Substitutions in an antibody Fv against a large polyvalent protein associated domain-containing protein

Target, from Oscillospiraceae (possibly one domain of the protein): MILTINEDAYRFKTLSEFKSSMSRGGDVEFKWKGTDYTLSSIWPNEKMKFSIGPCTRVEKDCTVYDTVDELLEYKVGGDRLRDIITQAEIIDRTL

Starting Fv: VH: QVQLQQSGAELARPGASVKLSCKASGYTFTTYSINWVKQRTGQGLEWIGEIVLFIDDTYYNEKFKGKATLTADKSSSTAYMQLSSLTSEDSAVYFCTRLSKFKNTFLHELDYWGQGTLVTVSA VL: QAVVTQESALTTSPGETVTLTCRSSTGAIRRLQRVNWVQEKPDHLFTGLIGGTFNRIPGVPARFSGSLIGDKAALTITGAQTEDEAIYFCALPYRENWVFGGGTKLTVL

A model of the two together, with the target as the first chain:
């Protein structure tokens, strides 16, 4: 049996929802302008940080930020993450 | 090693409030979250809410907003849940459980559970 | 709101392999939904078994494993033992909440 994937259930409706999800340790895989991005909460030295990039399993292509507000300034193909995350195709995420 | 010790059983009348405690030991309390879960006799589990100690924030199941209030005392490594305006529907066993969020992995684990606190609400 | 569905009861025998499943009403369970499996034994003894869909929590016997099978999450017990008779809950996050399944009562005869 093939289940229909409900992509509306995955999208972030607001920036506030996105910030809340990230602050609780959520992770996101999204697509923007044909490129897949991975966004992860990580805990180096017991301090939460945020890793983002077109990296899937290769950490050297990722950028690490100390806060969600800094993360939101990341350029996704020339667009700021804060401006596009509620519009991006979410491939998978922590619900 | 890791332990979540919950407070003892509560007997209350309708309309009263009770405050349950969950004392954590064996780990760094402020780097995890504590979740609260309700189990009525012969029923499944309902998630009540989460207190995320490293950002001092709380999250609630909509069903329990106004019913449950989650707080914590970091100096005693103790999480609390207050249940207000009690009714017979609040009679249940309530559990605290720890959510693990460590490392560069995508692990979110409800790994350790308290022993439960029975709340009985009777007229 | 999401509904998480599990088999209500399963019966197995010592030494057999048994698989419990967990389905979400919101669609296929994907890797990042971070399914948890929790065991309840008599007198409300809860023990975490699997987190992150796949990862055995430290101290859990190796016969327990977590996986994705089709659109469902699965808990497999390879070589069931009589002490595995228990109720097994799956739980997954949805929209900032945790949603528990109804639980599967596993009988080992």
């Amino acid at each position: 049996m093939i289940l229909t994937i409900n992509e509306d259930a995955y999208r972030f409706k607001t920036l506030s929802e996105f910030k809340s999800s990230m602050s609780r340790g959520g992770d996101v895989e999204f697509k923007w302008k044909g490129t897949d991005y991975t966004l992860s909460s990580i805990w180096p030295n017991e301090k939460m940080k945020f890793s983002i990039g077109p990296c899937t399993r290769v950490e050297k292509d990722c950028t690490v930020y100390d806060t969600v507000d800094e993360l939101l300034e990341y350029k996704v193909g020339g667009d700021r993450l804060r401006d596009i995350i509620t519009q991006a195709e979410i491939i998978d995420r922590t619900l | 090693q890791v332990q979540l010790q919950q407070s003892g059983a509560e007997l209350a009348r309708p309309g009263a409030s009770v405050k349950l405690s969950c004392k954590a030991s064996g780990y760094t309390f402020t780097t995890y979250s504590i979740n609260w879960v309700k189990q009525r006799t012969g029923q499944g589990l309902e998630w009540i809410g989460e207190i995320v100690l490293f950002i001092d924030d709380t999250y609630y199941n909509e069903k329990f907003k106004g019913k449950a209030t989650l707080t914590a005392d970091k100096s005693s490594s103790t999480a609390y849940m207050q249940l207000s305006s009690l009714t017979s529907e609040d009679s249940a066993v309530y559990f605290c459980t720890r959510l693990s969020k460590f490392k560069n992995t995508f692990l979110h684990e409800l790994d350790y559970w308290g022993q439960g606190t029975l709340v009985t609400v009777s007229a | 709101q999401a509904v998480v569905t599990q088999e209500s009861a399963l019966t197995t025998s010592p030494g057999e392999t048994v698989t419990l499943t967990c389905r979400s009403s919101t669609g296929a369970i994907r890797r990042l939904q971070r399914v948890n499996w929790v065991q309840e034994k008599p007198d409300h003894l809860f023990t975490g078994l699997i987190g992150g869909t796949f990862n055995r929590i430290p101290g859990v016997p190796a016969r327990f494993s977590g996986s994705l099978i089709g659109d469902k999450a699965a808990l497999t017990i390879t070589g069931a033992q009589t002490e595995d008779e228990a109720i097994y809950f799956c739980a997954l996050p949805y929209r900032e909440n945790w949603v528990f399944g109804g639980g599967t009562k596993l009988t080992v005869l």

Heavy and light chain residues carry H: and L:, target residues have no prefix, and numbering is sequential along each chain. All structures and effects came from prediction, and binding was never measured.

In the starting model, the heavy chain met the helical residues S23 and R24 and the loop residues G25, W43 and M48. CDR-L1 lay against Y10, D27, E29 and the stretch from I91 onward, while CDR-L3 reached the D8 to K13 loop, E17, S20, R24 and the terminal L95. Each mutant was compared with the parent, the best design up to that point.

The first mutant was H:F54->I + L:L32->F. H:F54 had packed on W43 and M48, and L:L32 on D27, E29, D92 and R93. The pair was expected to reduce affinity. No reliable pose emerged, so neither substitution could be singled out.

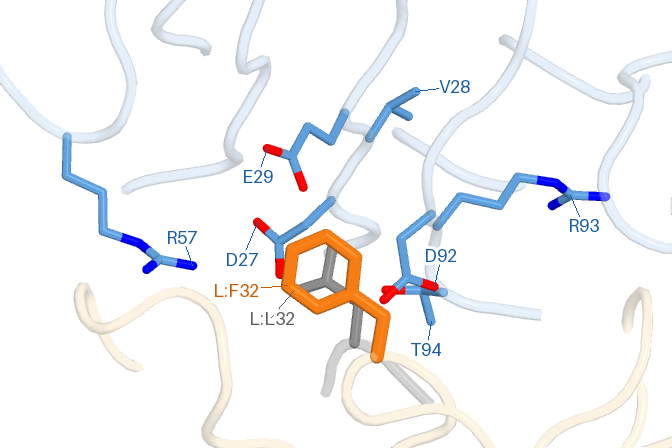
L:L32->F near D27, E29, D92 and R93, with the old side chain gray, the new one orange and target residues blue. In every panel, a dashed line is a polar contact in that particular model; the text follows the consensus of the predictions, so the two can differ.

In H:F106->V + L:L32->I, the same leucine changed along with a phenylalanine that only grazed D27. This gave a predicted loss, with a placement too uncertain to explain it.

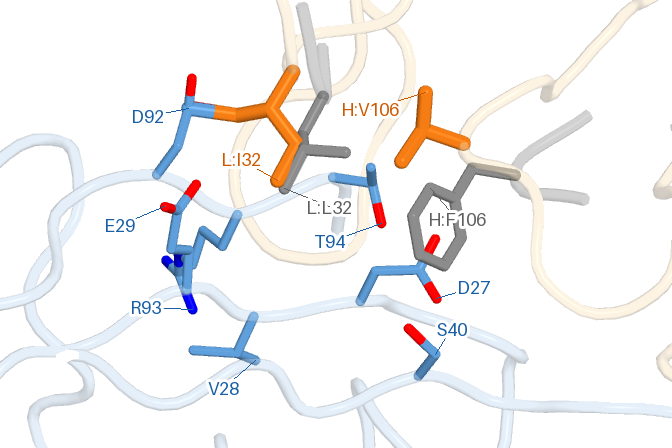
H:F106->V + L:L32->I, with D27, E29, S40 and D92.

H:K103->F replaced a CDR-H3 lysine that brushed W43. Affinity was expected to fall. The model could not settle the complex, leaving no evidence that the new ring stacked on the tryptophan.

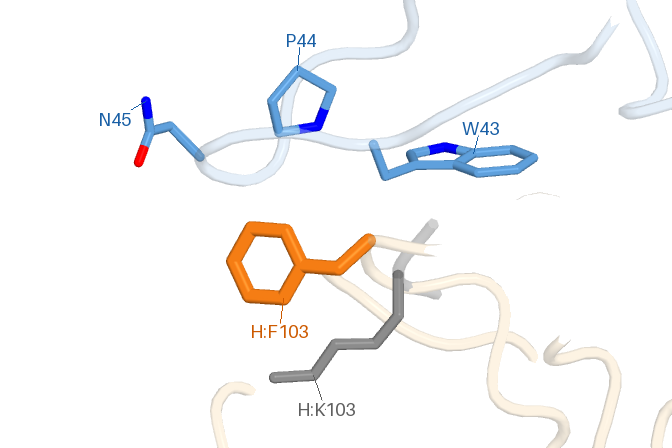
H:K103->F beside W43, P44 and N45.

H:T31->Q lengthened a CDR-H1 residue in marginal contact with W43 and E46. A loss was predicted, and there were no dependable contacts to say why.

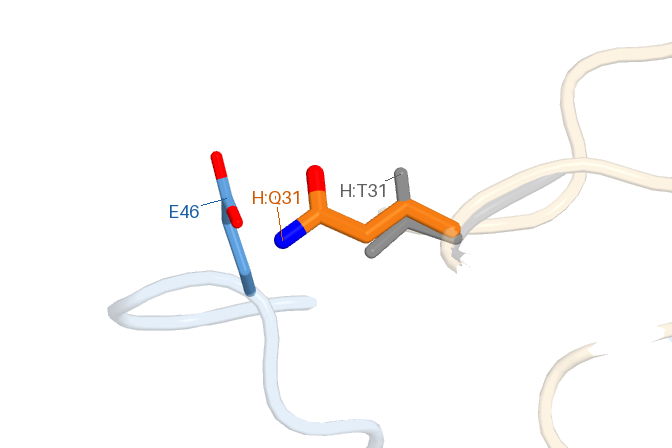
H:T31->Q near E46, with the mutant laid onto the parent's pose.

H:F54->E + L:R30->P removed the ring on W43 and M48 and an arginine that packed on Y10 and D92 and hydrogen-bonded to the I91 backbone. The mutant was expected to reduce affinity. Its pose was unresolved, though a charge against a hydrophobic patch and a proline unable to donate hydrogen bonds were both plausible costs.

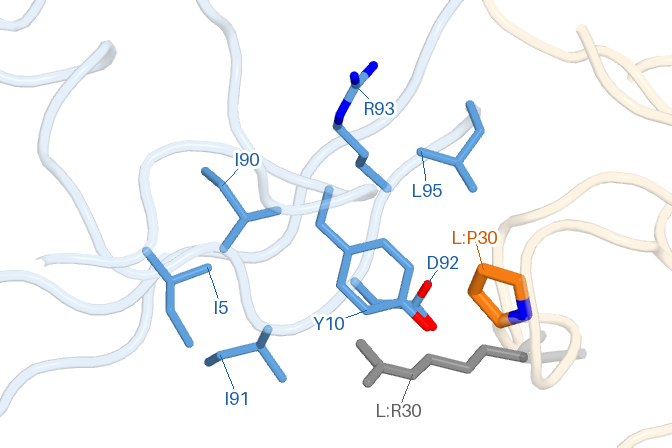
L:R30->P with Y10, I91 and D92.

H:F54->L changed only the residue on W43 and M48. The result was a predicted loss, without a trustworthy pose. Since leucine is also hydrophobic, the patch may have needed the broad face of an aromatic ring.

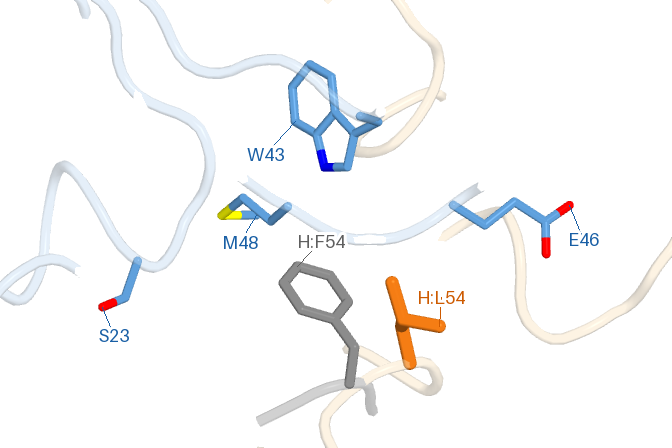
H:F54->L with S23, W43, E46 and M48.

H:I55->M + L:Y94->F altered an isoleucine resting on S23 and a tyrosine that touched L95 through side chain and backbone. Though conservative, the pair was expected to reduce affinity. The docking was too doubtful to reveal a cause.

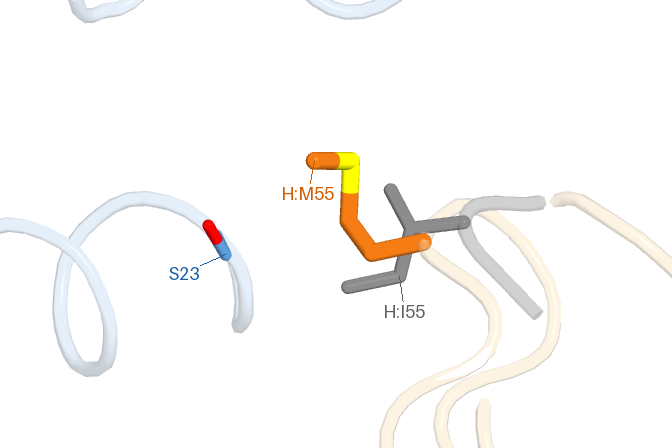
H:I55->M beside S23.

H:T31->R + H:F54->W revisited the threonine near E46 and the phenylalanine on W43 and M48. This mutant was expected to enhance affinity and became the parent. H:R31 formed a salt bridge with E46, and H:W54 kept the ring's partners while adding R24. In the light chain, L:Y94 shifted from L95 to A9. Charge pairing, which glutamine could not offer, and a larger aromatic surface were both likely contributors, but their shares were not separated.

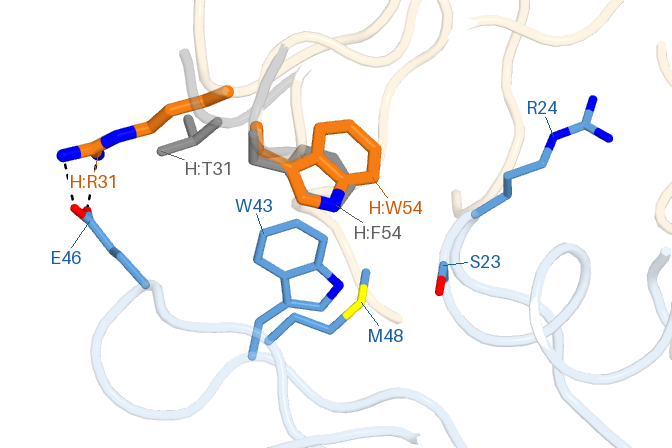
H:T31->R + H:F54->W, with S23, R24, W43, E46 and M48.

L:Y94->R + L:E96->Q changed the tyrosine on A9 and a glutamate that hydrogen-bonded to S20 and, through its backbone, to R24. Predicted affinity stayed about level, and the parent was kept. L:R94 hardly reached A9, while L:Q96 retained the backbone bond, added another hydrogen bond to R24 and packed on R24 and L95. The extra contacts brought no net benefit.

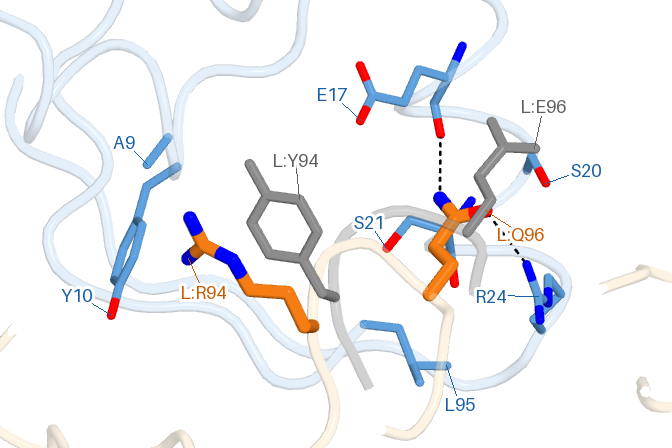
L:Y94->R + L:E96->Q, with A9, S20, R24 and L95.

L:E96->G removed the side chain that bonded to S20. A large gain was predicted, and the mutant became the parent. Glycine kept the backbone bond to R24 and made no new contact, so contacts alone did not explain the gain. Perhaps it relieved crowding against the helix or allowed a more favorable backbone conformation.

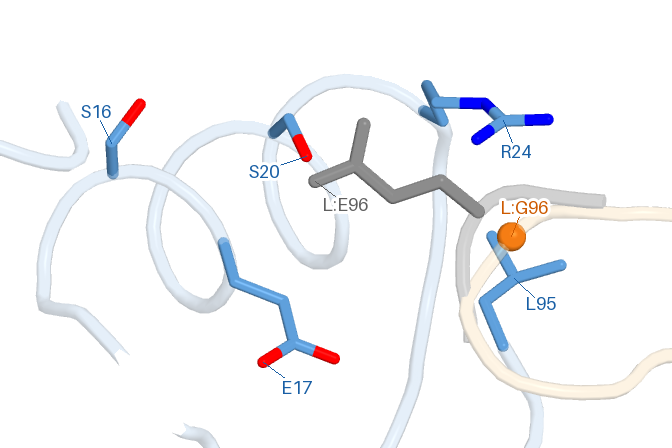
L:E96->G with E17, S20, R24 and L95.

H:K103->S + L:L32->Y replaced the lysine at the edge of W43 and the leucine that packed on E29, D92 and R93 and made a backbone bond to D92. Little change in affinity was expected, and neither substitution was retained. H:S103 packed on I42 and bonded to the W43 backbone, whereas L:Y32 kept only packing on D92. A heavy chain benefit may have offset a light chain cost.

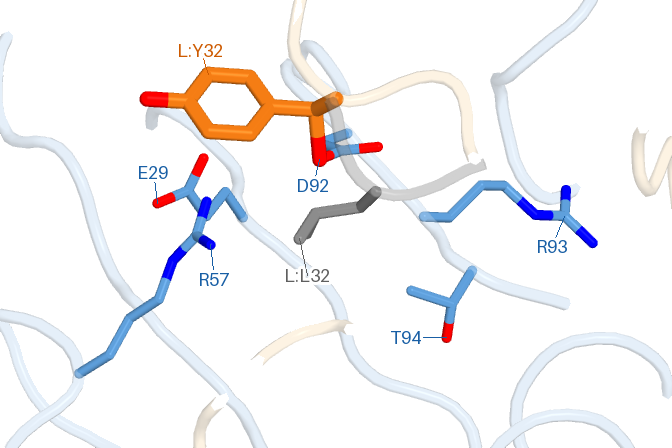
L:L32->Y with E29, D92 and R93.

L:Y94->D + L:G96->A changed the tyrosine on A9 and the glycine bonded to R24. The predicted loss was large. L:D94 had no lasting target contact, L:A96 kept the backbone bond, and H:Y59 lost its packing on S20. Even a methyl group may have been unwelcome at L:96, or the aspartate may have been repelled by nearby D8; the pair could not distinguish these explanations.

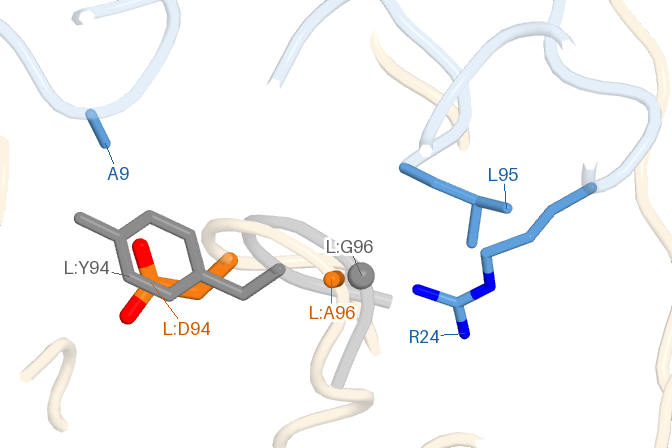
L:Y94->D + L:G96->A, with A9, R24 and L95.

L:Q33->I replaced a glutamine that both hydrogen-bonded to and packed on Y10. It was predicted to be roughly neutral and was set aside. Isoleucine kept the packing alone, suggesting that the hydrogen bond was dispensable.

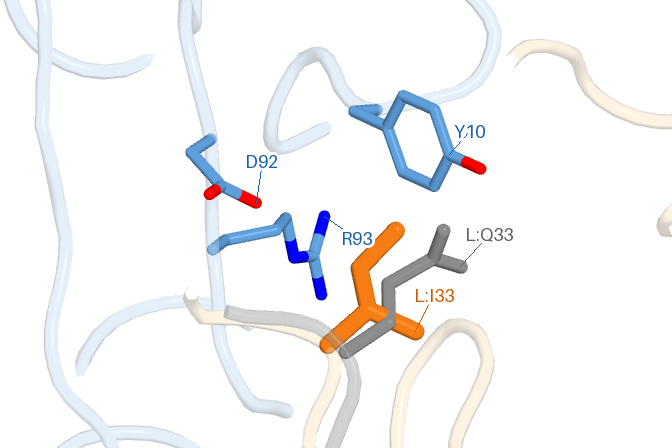
L:Q33->I with Y10, D92 and R93.

H:I55->T put a smaller, polar residue in place of the isoleucine on S23. Expected affinity was essentially unchanged, so the parent stood. Threonine made no steady contact, and H:W54 lost its bond to the S23 backbone and its packing on R24. These contacts apparently contributed little.

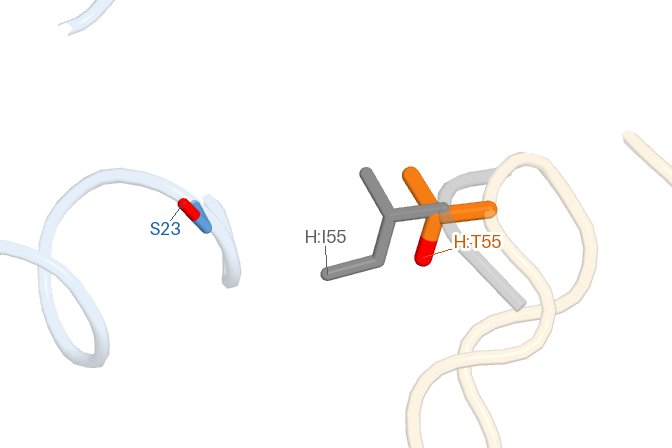
H:I55->T beside S23.

L:Y94->I exchanged the ring on A9 for a branched side chain. Neither a gain nor a loss was predicted, and it was not carried forward. Isoleucine made no persistent contact, but L:R95 now packed on A9 and H:K101 bonded to the G25 backbone. The ring seemed unnecessary in this parent.

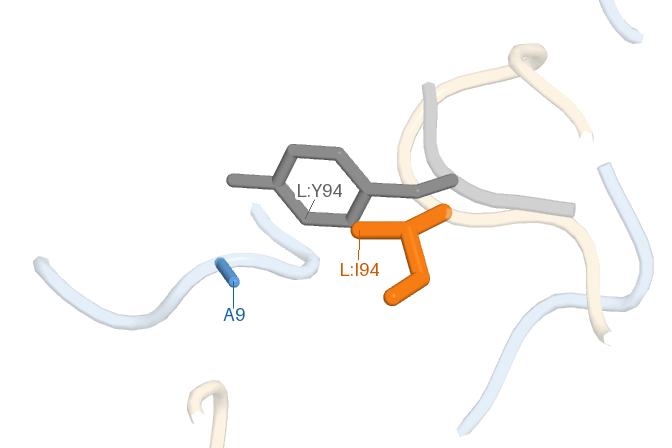
L:Y94->I beside A9.

H:K101->V + H:T105->S changed a lysine that by then only skimmed G25 and W43, and a threonine with no stable target contact. The pair was expected to enhance affinity and became the parent. H:V101 packed on W43 and bonded to it through its backbone, while H:S105 stayed off the target. A compact hydrophobic group probably suited the tryptophan better than a flexible, charged one, although valine was never tested alone.

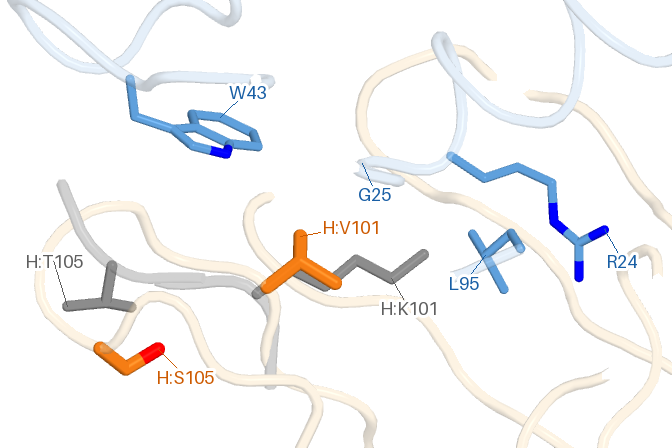
H:K101->V + H:T105->S, with R24, G25, W43 and L95.

L:R95->E reversed the charge of an arginine that formed a salt bridge with E17, bonded to the A9 and R11 backbones and packed on K13, close to the positive charges of K13 and R93. It was expected to reduce affinity sharply. Glutamate made only a backbone bond with L95, and the contacts of H:Y59 with S20, H:H108 with T94 and L:T26 with Y10 disappeared. Despite its basic neighbors, this pocket appeared to need a positive hydrogen-bond donor for E17 and the loop carbonyls.

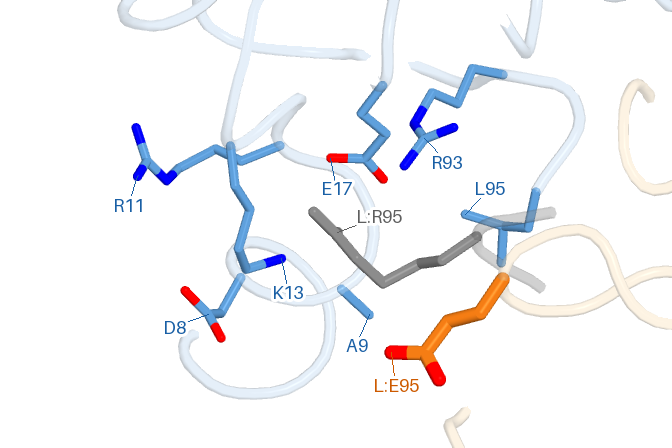
L:R95->E with A9, R11, K13, E17 and R93.

H:K103->G removed a side chain that had no consistent contact in this parent. Predicted affinity hardly moved, and the lysine stayed. Glycine only brushed W43. Together with the serine and phenylalanine mutants, this suggested that the position tolerated small residues better than a bulky ring, although the parents differed.

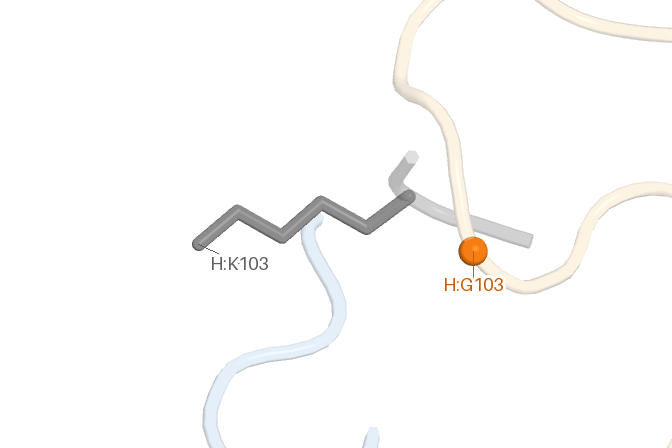
H:K103->G, with the parent laid onto the new pose and no target residue close enough to draw.

The best design carried H:T31->R + H:F54->W + H:K101->V + H:T105->S + L:E96->G. It had a confidently modelled interface and a large predicted gain over the start.

Final Fv: VH: QVQLQQSGAELARPGASVKLSCKASGYTFTRYSINWVKQRTGQGLEWIGEIVLWIDDTYYNEKFKGKATLTADKSSSTAYMQLSSLTSEDSAVYFCTRLSVFKNSFLHELDYWGQGTLVTVSA VL: QAVVTQESALTTSPGETVTLTCRSSTGAIRRLQRVNWVQEKPDHLFTGLIGGTFNRIPGVPARFSGSLIGDKAALTITGAQTEDEAIYFCALPYRGNWVFGGGTKLTVL

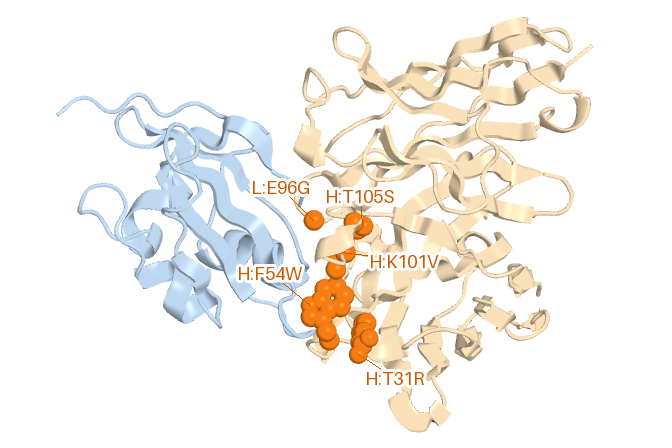
The final complex, with the target pale blue, the Fv pale orange and the side chains that differ from the start as orange spheres.

The predictions favored two features of CDR-L3 most clearly: arginine at L:95, engaging E17 and the A9 and R11 backbones, and glycine at L:96, with its backbone bonded to R24. Around W43, M48 and E46 they favored a large aromatic at H:54, a positive residue at H:31 and a compact hydrophobic residue at H:101, each supported as part of a pair. The final interface also rested on L:L32 against D27 to E29 and D92 to T94, and on salt bridges from H:E50 to R24 and L:R34 to D27, neither of which was tested. L:Q33, H:I55 and L:Y94 each accepted a single replacement with little effect. The predictions argued against an acid at L:95, a nonaromatic residue at H:54, glutamine at H:31, phenylalanine at H:103, and aspartate at L:94 combined with alanine at L:96.